Mutations in a minibinder against a Bacteroidota tRNA-specific adenosine deaminase

The target was the tRNA-specific adenosine deaminase from Bacteroidota, with this sequence: MATQEETDARYMRMALEEARAALQADEVPIGAIVVANGQVIGRGHNMTETLGDVTAHAEMLAITAATQTINGKYLTGATLYVTVEPCLMCAGAIAWSQLTRIVYGAPDPKRGYTSYLTPPAQIKPTEPEKTGKTAKAEESGKTKAAHPFHPKATITPGVLAEDCATLMRNFFRTKR

The starting binder had this sequence: SETARLIALAQEALLAYMAFRIERAEKKNGGKNSKELKKAKKLIKEALEIVKKAEKTGDFDEFYDLQDELKKVWVKIFR

A model of the two together, with the target as the first chain:
């Protein structure tokens, strides 16, 4: 019986195969798949250069394919696996599609949706550094990172993150 | 809340993308689907207003209802 962690790694390797297909087409190597009931129902990879469309991101293409597979219905209960953290546009599409699990590999500090979170350091101590010793807060788990997806969606970051990031770094290194 | 802010930002980005697609479709379509295109433009404008309201209240129900209506029109335009 495979753990969720083992299952997620297996599917992320399939998303990486899509990313490698993008690489072979001289595209930024980002891949995505959508899985429902243990089956891949959609897949895509970055095609912004190939299609001449700056919005042709892996997630957008995988969601479109999955929606066609299920004849236009919402993707409730499905999981998205994407090799790089989604940007805001893709996050909007993910939310609209009602995906309930989002699994991603490498972070994207420049363009990922988490780059829009308010950093903890922005809560400035210049305000009344009152008593209220917050050290007592049972913080663990209380402060789940905010996300823009379906309210009951869960996010699993960092699956095969090094493999995903290496593919990106190798691509940009070879562009001379 | 932070969650409401992120939802609004993501949906505003998607709505901008959708508006771009509608404009391209209008220029390309030669008048075909003009009723659906006009309706999509109206719904996108309404959705932008409603998502900003929802950000303040934390209540996205009206936005989701409008989104369902927009999906029906979208599918007819880009099927």
């Amino acid at each position: 019986m495979a753990t969720q962690e083992e299952t997620d790694a297996r599917y992320m390797r399939m998303a990486l195969e899509e990313a490698r297909a993008a690489l072979q087409a001289d595209e930024v190597p980002i891949g995505a798949i959508v899985v429902a009931n243990g089956q891949v129902i959609g897949r895509g990879h970055n095609m912004t250069e190939t299609l001449g469309d700056v919005t042709a991101h892996a997630e957008m293409l995988a969601i479109t394919a999955a929606t066609q597979t299920i004849n236009g219905k919402y993707l409730t209960g499905a999981t998205l696996y994407v090799t790089v953290e989604p940007c805001l546009m893709c996050a909007g599409a993910i939310a609209w599609s009602q995906l309930t699990r989002i699994v991603y590999g490498a972070p994207d500090p420049k363009r990922g949706y988490t780059s829009y979170l308010t950093p903890p350091a922005q809560i400035k101590p210049t305000e009344p550094e009152k008593t209220g010793k917050t050290a007592k807060a049972e913080e663990s788990g209380k402060t789940k990172a905010a996300h823009p997806f379906h309210p009951k969606a869960t996010i699993t970051p960092g699956v095969l993150a090094e493999d995903c990031a290496t593919l990106m770094r190798n691509f940009f290194r070879t562009k001379r | 809340s932070e969650t409401a802010r992120l939802i609004a930002l993501a949906q505003e980005a998607l709505l901008a993308y959708m508006a771009f697609r509608i404009e391209r479709a209008e220029k390309k379509n030669g008048g075909k689907n003009s009723k659906e295109l006009k309706k999509a433009k109206k719904l996108i404008k309404e959705a932008l207003e409603i998502v900003k309201k929802a950000e303040k209240t934390g209540d996205f129900d009206e936005f989701y209802d409008l989104q369902d209506e927009l999906k029906k029109v979208w599918v007819k335009i880009f099927r």

All structures and effects on binding described here were computed, not measured.

The first variant changed binder glutamine 11 to phenylalanine, in helix 1, where the glutamine had hydrogen-bonded to the backbone of target Gly92. Predicted binding was worse than that of the starting design. No reliable pose emerged, and losing the hydrogen bond may have been the cost.

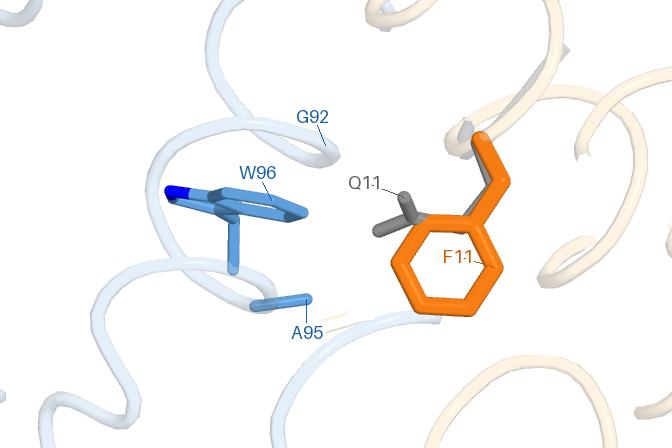
Glutamine 11 to phenylalanine near target Gly92, Ala95 and Trp96, with the old side chain gray, the new one orange and target residues blue. The close-ups each come from a single predicted structure, whose polar contacts are dashed; the text counts only contacts that most of the models share.

The next variant combined alanine 13 to glycine, glutamine 67 to lysine and lysine 71 to leucine. The alanine had rested on target Leu88 and Met89. In helix 3, both other residues had touched target Trp96, and the lysine had also reached Tyr74 and the Gly72 backbone. Modelled binding worsened. The placement was uncertain, and no single mutation could be blamed.

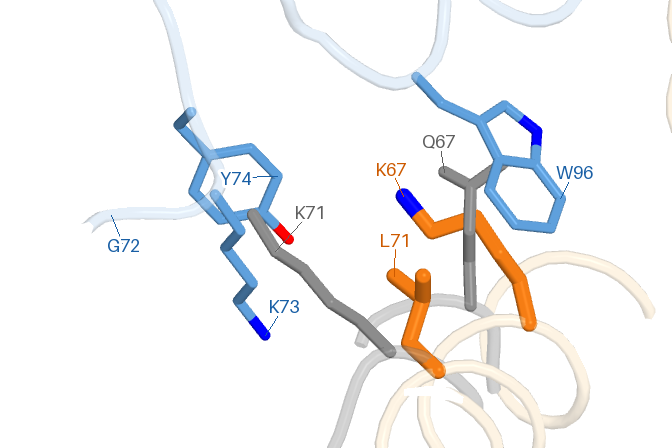
Lysine 71 to leucine and glutamine 67 to lysine, near target Gly72, Lys73, Tyr74 and Trp96.

Binder leucine 9 to valine shortened a side chain that had lain against target Leu88 and Tyr116. This variant was expected to bind far less tightly than the starting design. It found no convincing position, perhaps because valine reaches less far and suits a helix less well.

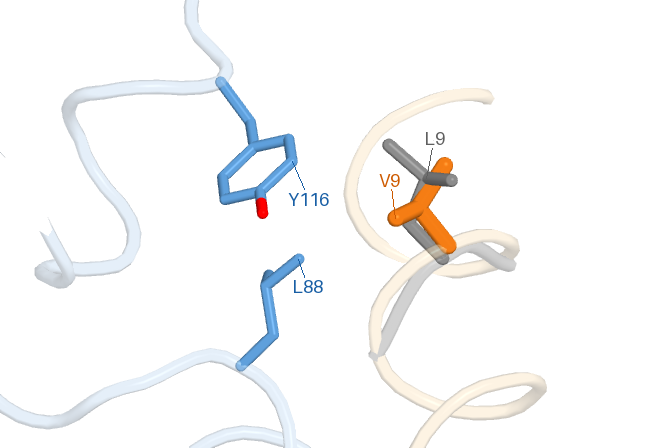
Leucine 9 to valine beside target Leu88 and Tyr116.

Leucine 9 to isoleucine was then paired with aspartate 68 to asparagine, altering the same hydrophobic contact and a hydrogen bond to target Tyr74. The variant was predicted to associate far less readily, and its pose was unresolved. Isoleucine, like valine, branches next to the backbone, a shape that may fit poorly here, though the asparagine could have contributed.

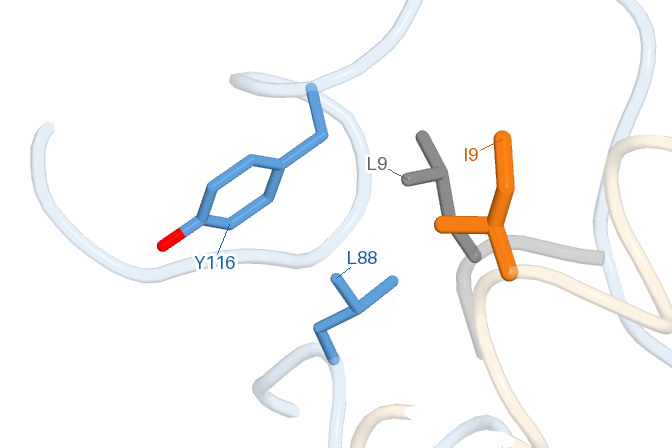
Leucine 9 to isoleucine beside target Leu88 and Tyr116.

Glutamate 2 to threonine came with threonine 3 to tyrosine. The glutamate had touched target Leu117 and Ala146 and hydrogen-bonded to Thr118, while the threonine had only grazed Ala146 and His147. The variant probably bound much less strongly, according to the prediction. With no dependable pose, either lost hydrogen bonding or the tyrosine's bulk could have been responsible.

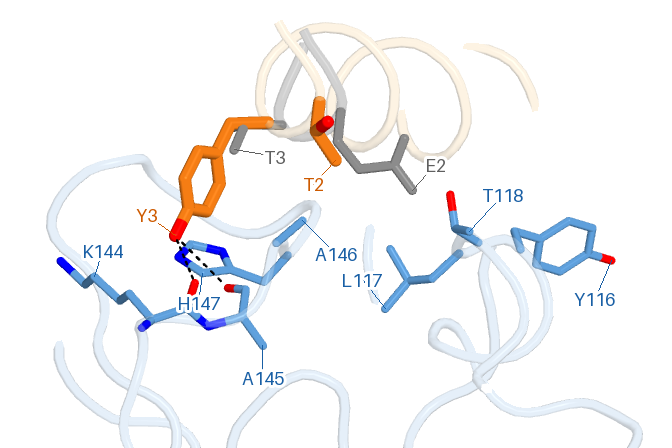
Glutamate 2 to threonine and threonine 3 to tyrosine, near target Tyr116 to Thr118 and Lys144 to His147.

Binder glutamine 67 to tryptophan replaced a residue lying against target Trp96. Judged against the starting design, the predicted hold was far looser. The binder could not be placed with confidence, and a second large ring may have crowded this spot.

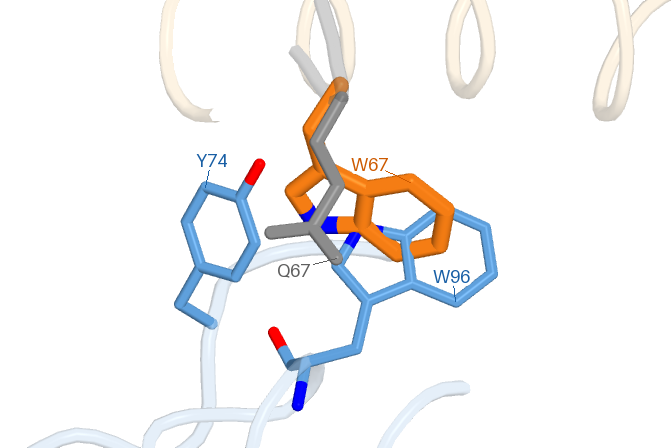
Glutamine 67 to tryptophan, laid onto the earlier design's pose, near target Tyr74 and Trp96.

Leucine 14 to phenylalanine was tried with leucine 66 to alanine. The first leucine had packed against target Gly92, Ala93 and Trp96, and the second had made no lasting contact. Predicted binding was better than that of the starting design, and both mutations were carried forward. Phe14 kept those partners and added target Met60, suggesting that the ring filled this hydrophobic patch more fully. Binder Phe20 also met target Thr55, and binder Lys71 shifted from target Gly72 to Lys73. Ala66 stayed off the interface, but an indirect effect was not excluded.

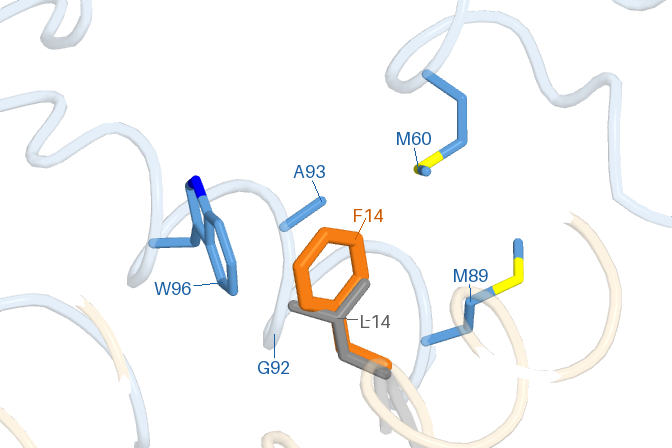
Leucine 14 to phenylalanine among target Met60, Met89, Gly92, Ala93 and Trp96.

Glutamate 2 to valine, phenylalanine 14 to arginine and lysine 71 to tyrosine followed together. The old residues had respectively bonded to target Thr118, filled the patch by Met60, and touched Lys73 and Trp96. Computed binding worsened sharply, with no trustworthy pose. Putting a charge into the hydrophobic patch was one plausible cause among several.

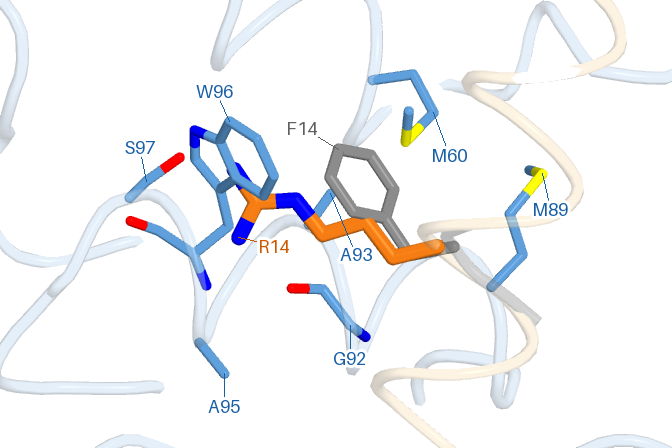
Phenylalanine 14 to arginine, laid onto the earlier design's pose, near target Met60, Met89, Gly92, Ala93 and Ala95 to Ser97.

Alanine 10 to methionine accompanied arginine 79 to glutamate. The alanine had sat against target Ala91 and Pro148, while the terminal arginine had no regular partner. This variant was expected to bind far less tightly than the best design so far. Its position remained unsettled. Methionine may have been too large, although the charge reversal was not tested separately.

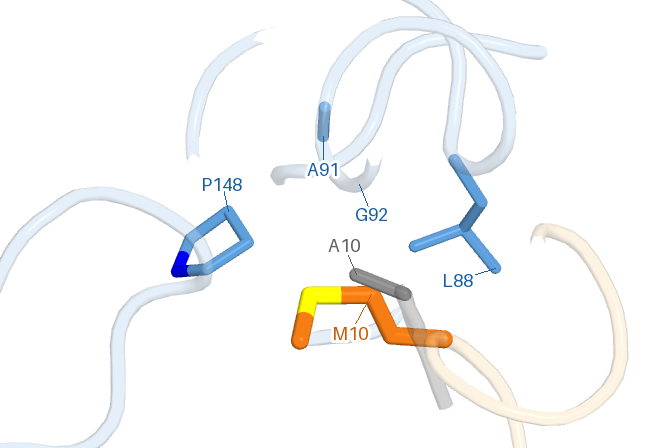
Alanine 10 to methionine among target Leu88, Ala91, Gly92 and Pro148.

Another variant carried phenylalanine 14 to isoleucine, glutamine 67 to lysine and leucine 70 to valine, all at positions touching target Trp96. It was predicted to associate less readily than the best design so far. All three still touched Trp96, but Ile14 missed target Met60. Binder Gln11 and Lys71 found new hydrogen bonds, to target Trp96 and Tyr74, while binder Ile7, Gln11 and Asp68 lost their links to target Pro148, Gly92 and Tyr74. Smaller hydrophobic side chains may have loosened the fit.

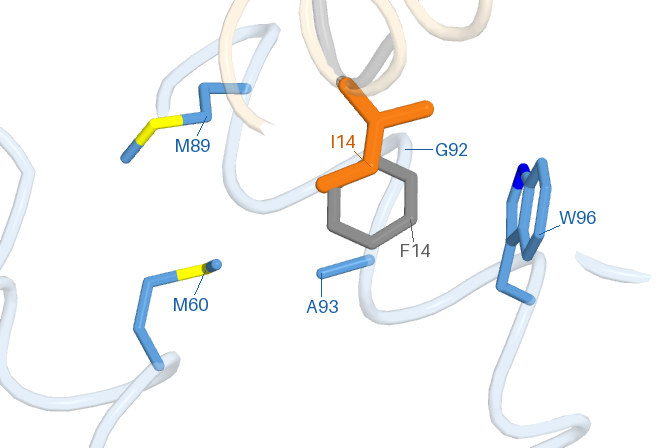
Phenylalanine 14 to isoleucine among target Met60, Met89, Gly92, Ala93 and Trp96.

Lysine 71 to serine was combined with lysine 72 to aspartate. The first lysine had lain on target Lys73 and Trp96 and bonded to the Lys73 backbone, and the second had no consistent contact. By prediction, the variant probably bound more strongly, and both mutations were kept. Ser71 hydrogen-bonded to target Trp96, and binder Asp72 and Asp68 formed salt bridges with target Lys73. Binder Leu15 and Gln67 also gained contacts with Trp96. Trading positive charge for negative beside a target lysine likely helped.

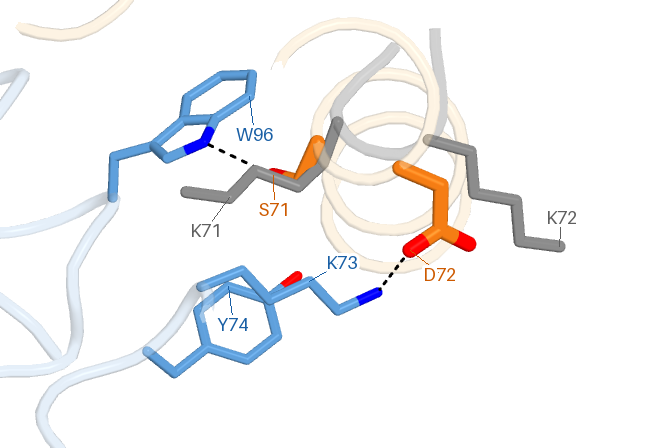
Lysine 71 to serine and lysine 72 to aspartate, near target Lys73, Tyr74 and Trp96.

Binder alanine 10 to glycine removed the methyl group facing target Ala91 and Pro148. Against the best design so far, the modelled hold was neither firmer nor looser, and alanine stayed. Glycine merely brushed target Leu88 and Gly92, so the methyl apparently contributed little.

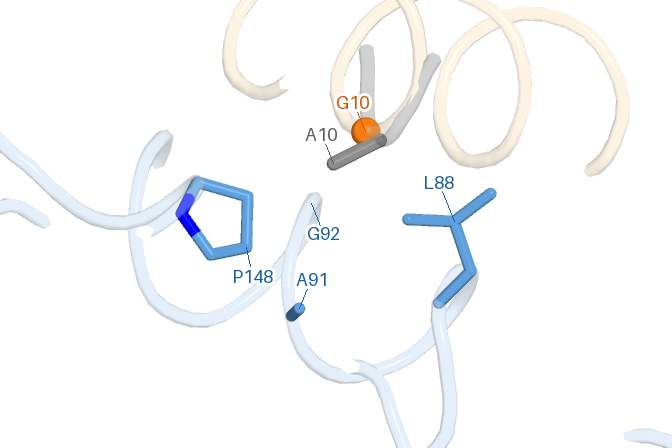
Alanine 10 to glycine among target Leu88, Ala91, Gly92 and Pro148.

Binder phenylalanine 14 to tryptophan enlarged the ring against target Met60, Gly92, Ala93 and Trp96. Predicted binding was worse than that of the best design so far. Tryptophan touched the same residues, so the contacts did not explain the loss, though it may have been too bulky.

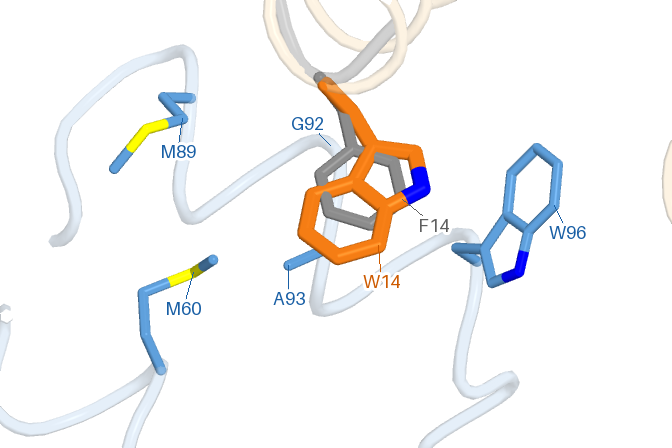
Phenylalanine 14 to tryptophan among target Met60, Met89, Gly92, Ala93 and Trp96.

Binder isoleucine 7 to arginine changed a helix 1 residue resting on target Pro148. Modelled binding improved, and the mutation was retained. Arginine kept Pro148 and extended to target Pro151, although binder Leu6 lost touch with target Ala146. The longer side chain presumably covered more of this loop.

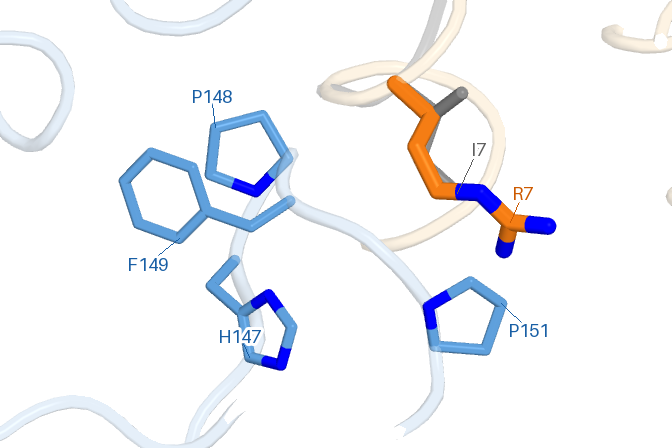
Isoleucine 7 to arginine beside target His147, Pro148, Phe149 and Pro151.

Threonine 3 to aspartate, glutamine 11 to phenylalanine and phenylalanine 20 to tyrosine were made together. The old residues had respectively skimmed target Ala146 and His147, bonded to the Gly92 backbone, and touched Thr55. The variant was expected to bind more tightly than the best design so far, and all three mutations were adopted. Asp3 met target Ala146 and hydrogen-bonded to the His147 backbone, Phe11 packed against Ala95 and Trp96, and Tyr20 added a hydrogen bond to Asp53. Binder Arg7 also bonded to the backbone of target Pro148 and Phe149. Phe11 alone had scored worse in the starting design, so either its new surroundings suited it or the other mutations outweighed its cost.

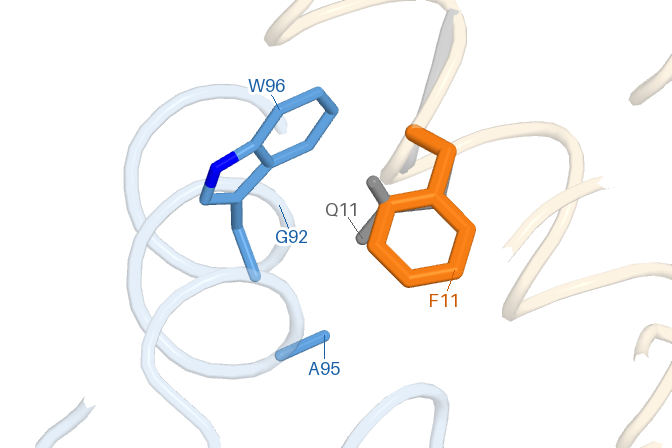
Glutamine 11 to phenylalanine near target Gly92, Ala95 and Trp96.

Binder arginine 5 to lysine altered a residue hydrogen-bonded to the backbone of target Tyr116. The variant was predicted to associate about as readily as the best design so far, and arginine stayed. Lysine made no persistent contact, suggesting that this bond mattered little.

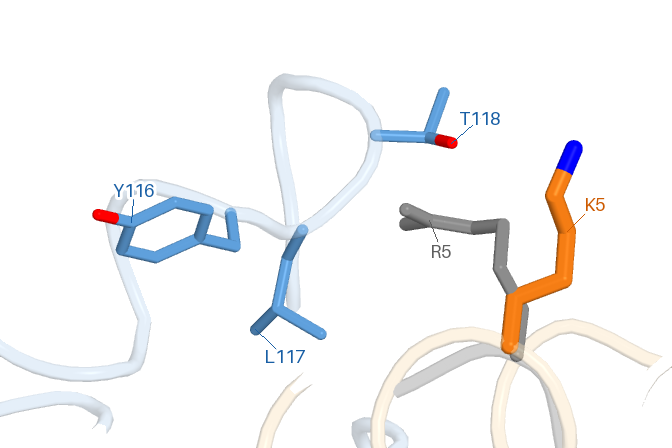
Arginine 5 to lysine beside target Tyr116, Leu117 and Thr118.

The best design overall carried Asp3, Arg7, Phe11, Phe14, Tyr20, Ala66, Ser71 and Asp72. It had a confidently modelled interface and was predicted to bind far better than the start. Its sequence was: SEDARLRALAFEAFLAYMAYRIERAEKKNGGKNSKELKKAKKLIKEALEIVKKAEKTGDFDEFYDAQDELSDVWVKIFR

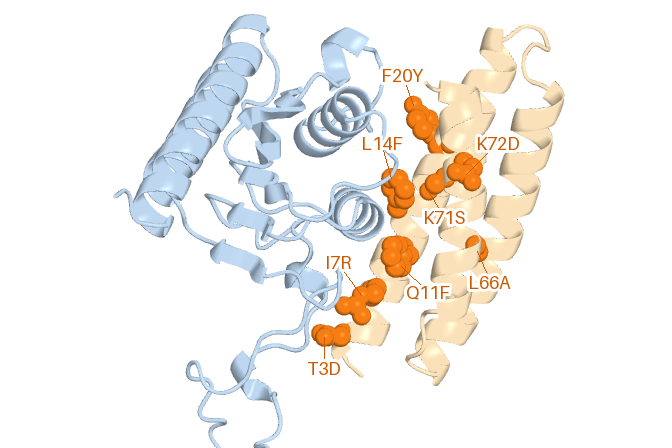
The final complex, with the target pale blue, the binder pale orange and side chains that differ from the start as orange spheres.

The predictions favored a hydrophobic face on binder helix 1, with leucine at 9 against target Leu88, a small residue at 10, and phenylalanine at 14 between target Met60 and Trp96. Binder Leu6 and Tyr17 extended that face but were never varied. Target Trp96 was the hub, surrounded by binder Phe11, Phe14, Leu15, Met18, Phe63, Gln67, Leu70 and Ser71. At the edges, the predictions favored arginine at 7 along the target's Pro148 loop and, as parts of combined changes, aspartate at 3, tyrosine at 20 toward target Asp53, and serine at 71 with aspartate at 72 near target Lys73. They argued against valine at 9 and tryptophan at 14 or 67. Less certainly, because other mutations came along, they also disfavored isoleucine at 9, methionine at 10, arginine or isoleucine at 14, and giving up the binder's Glu2 and its bonding to target Thr118.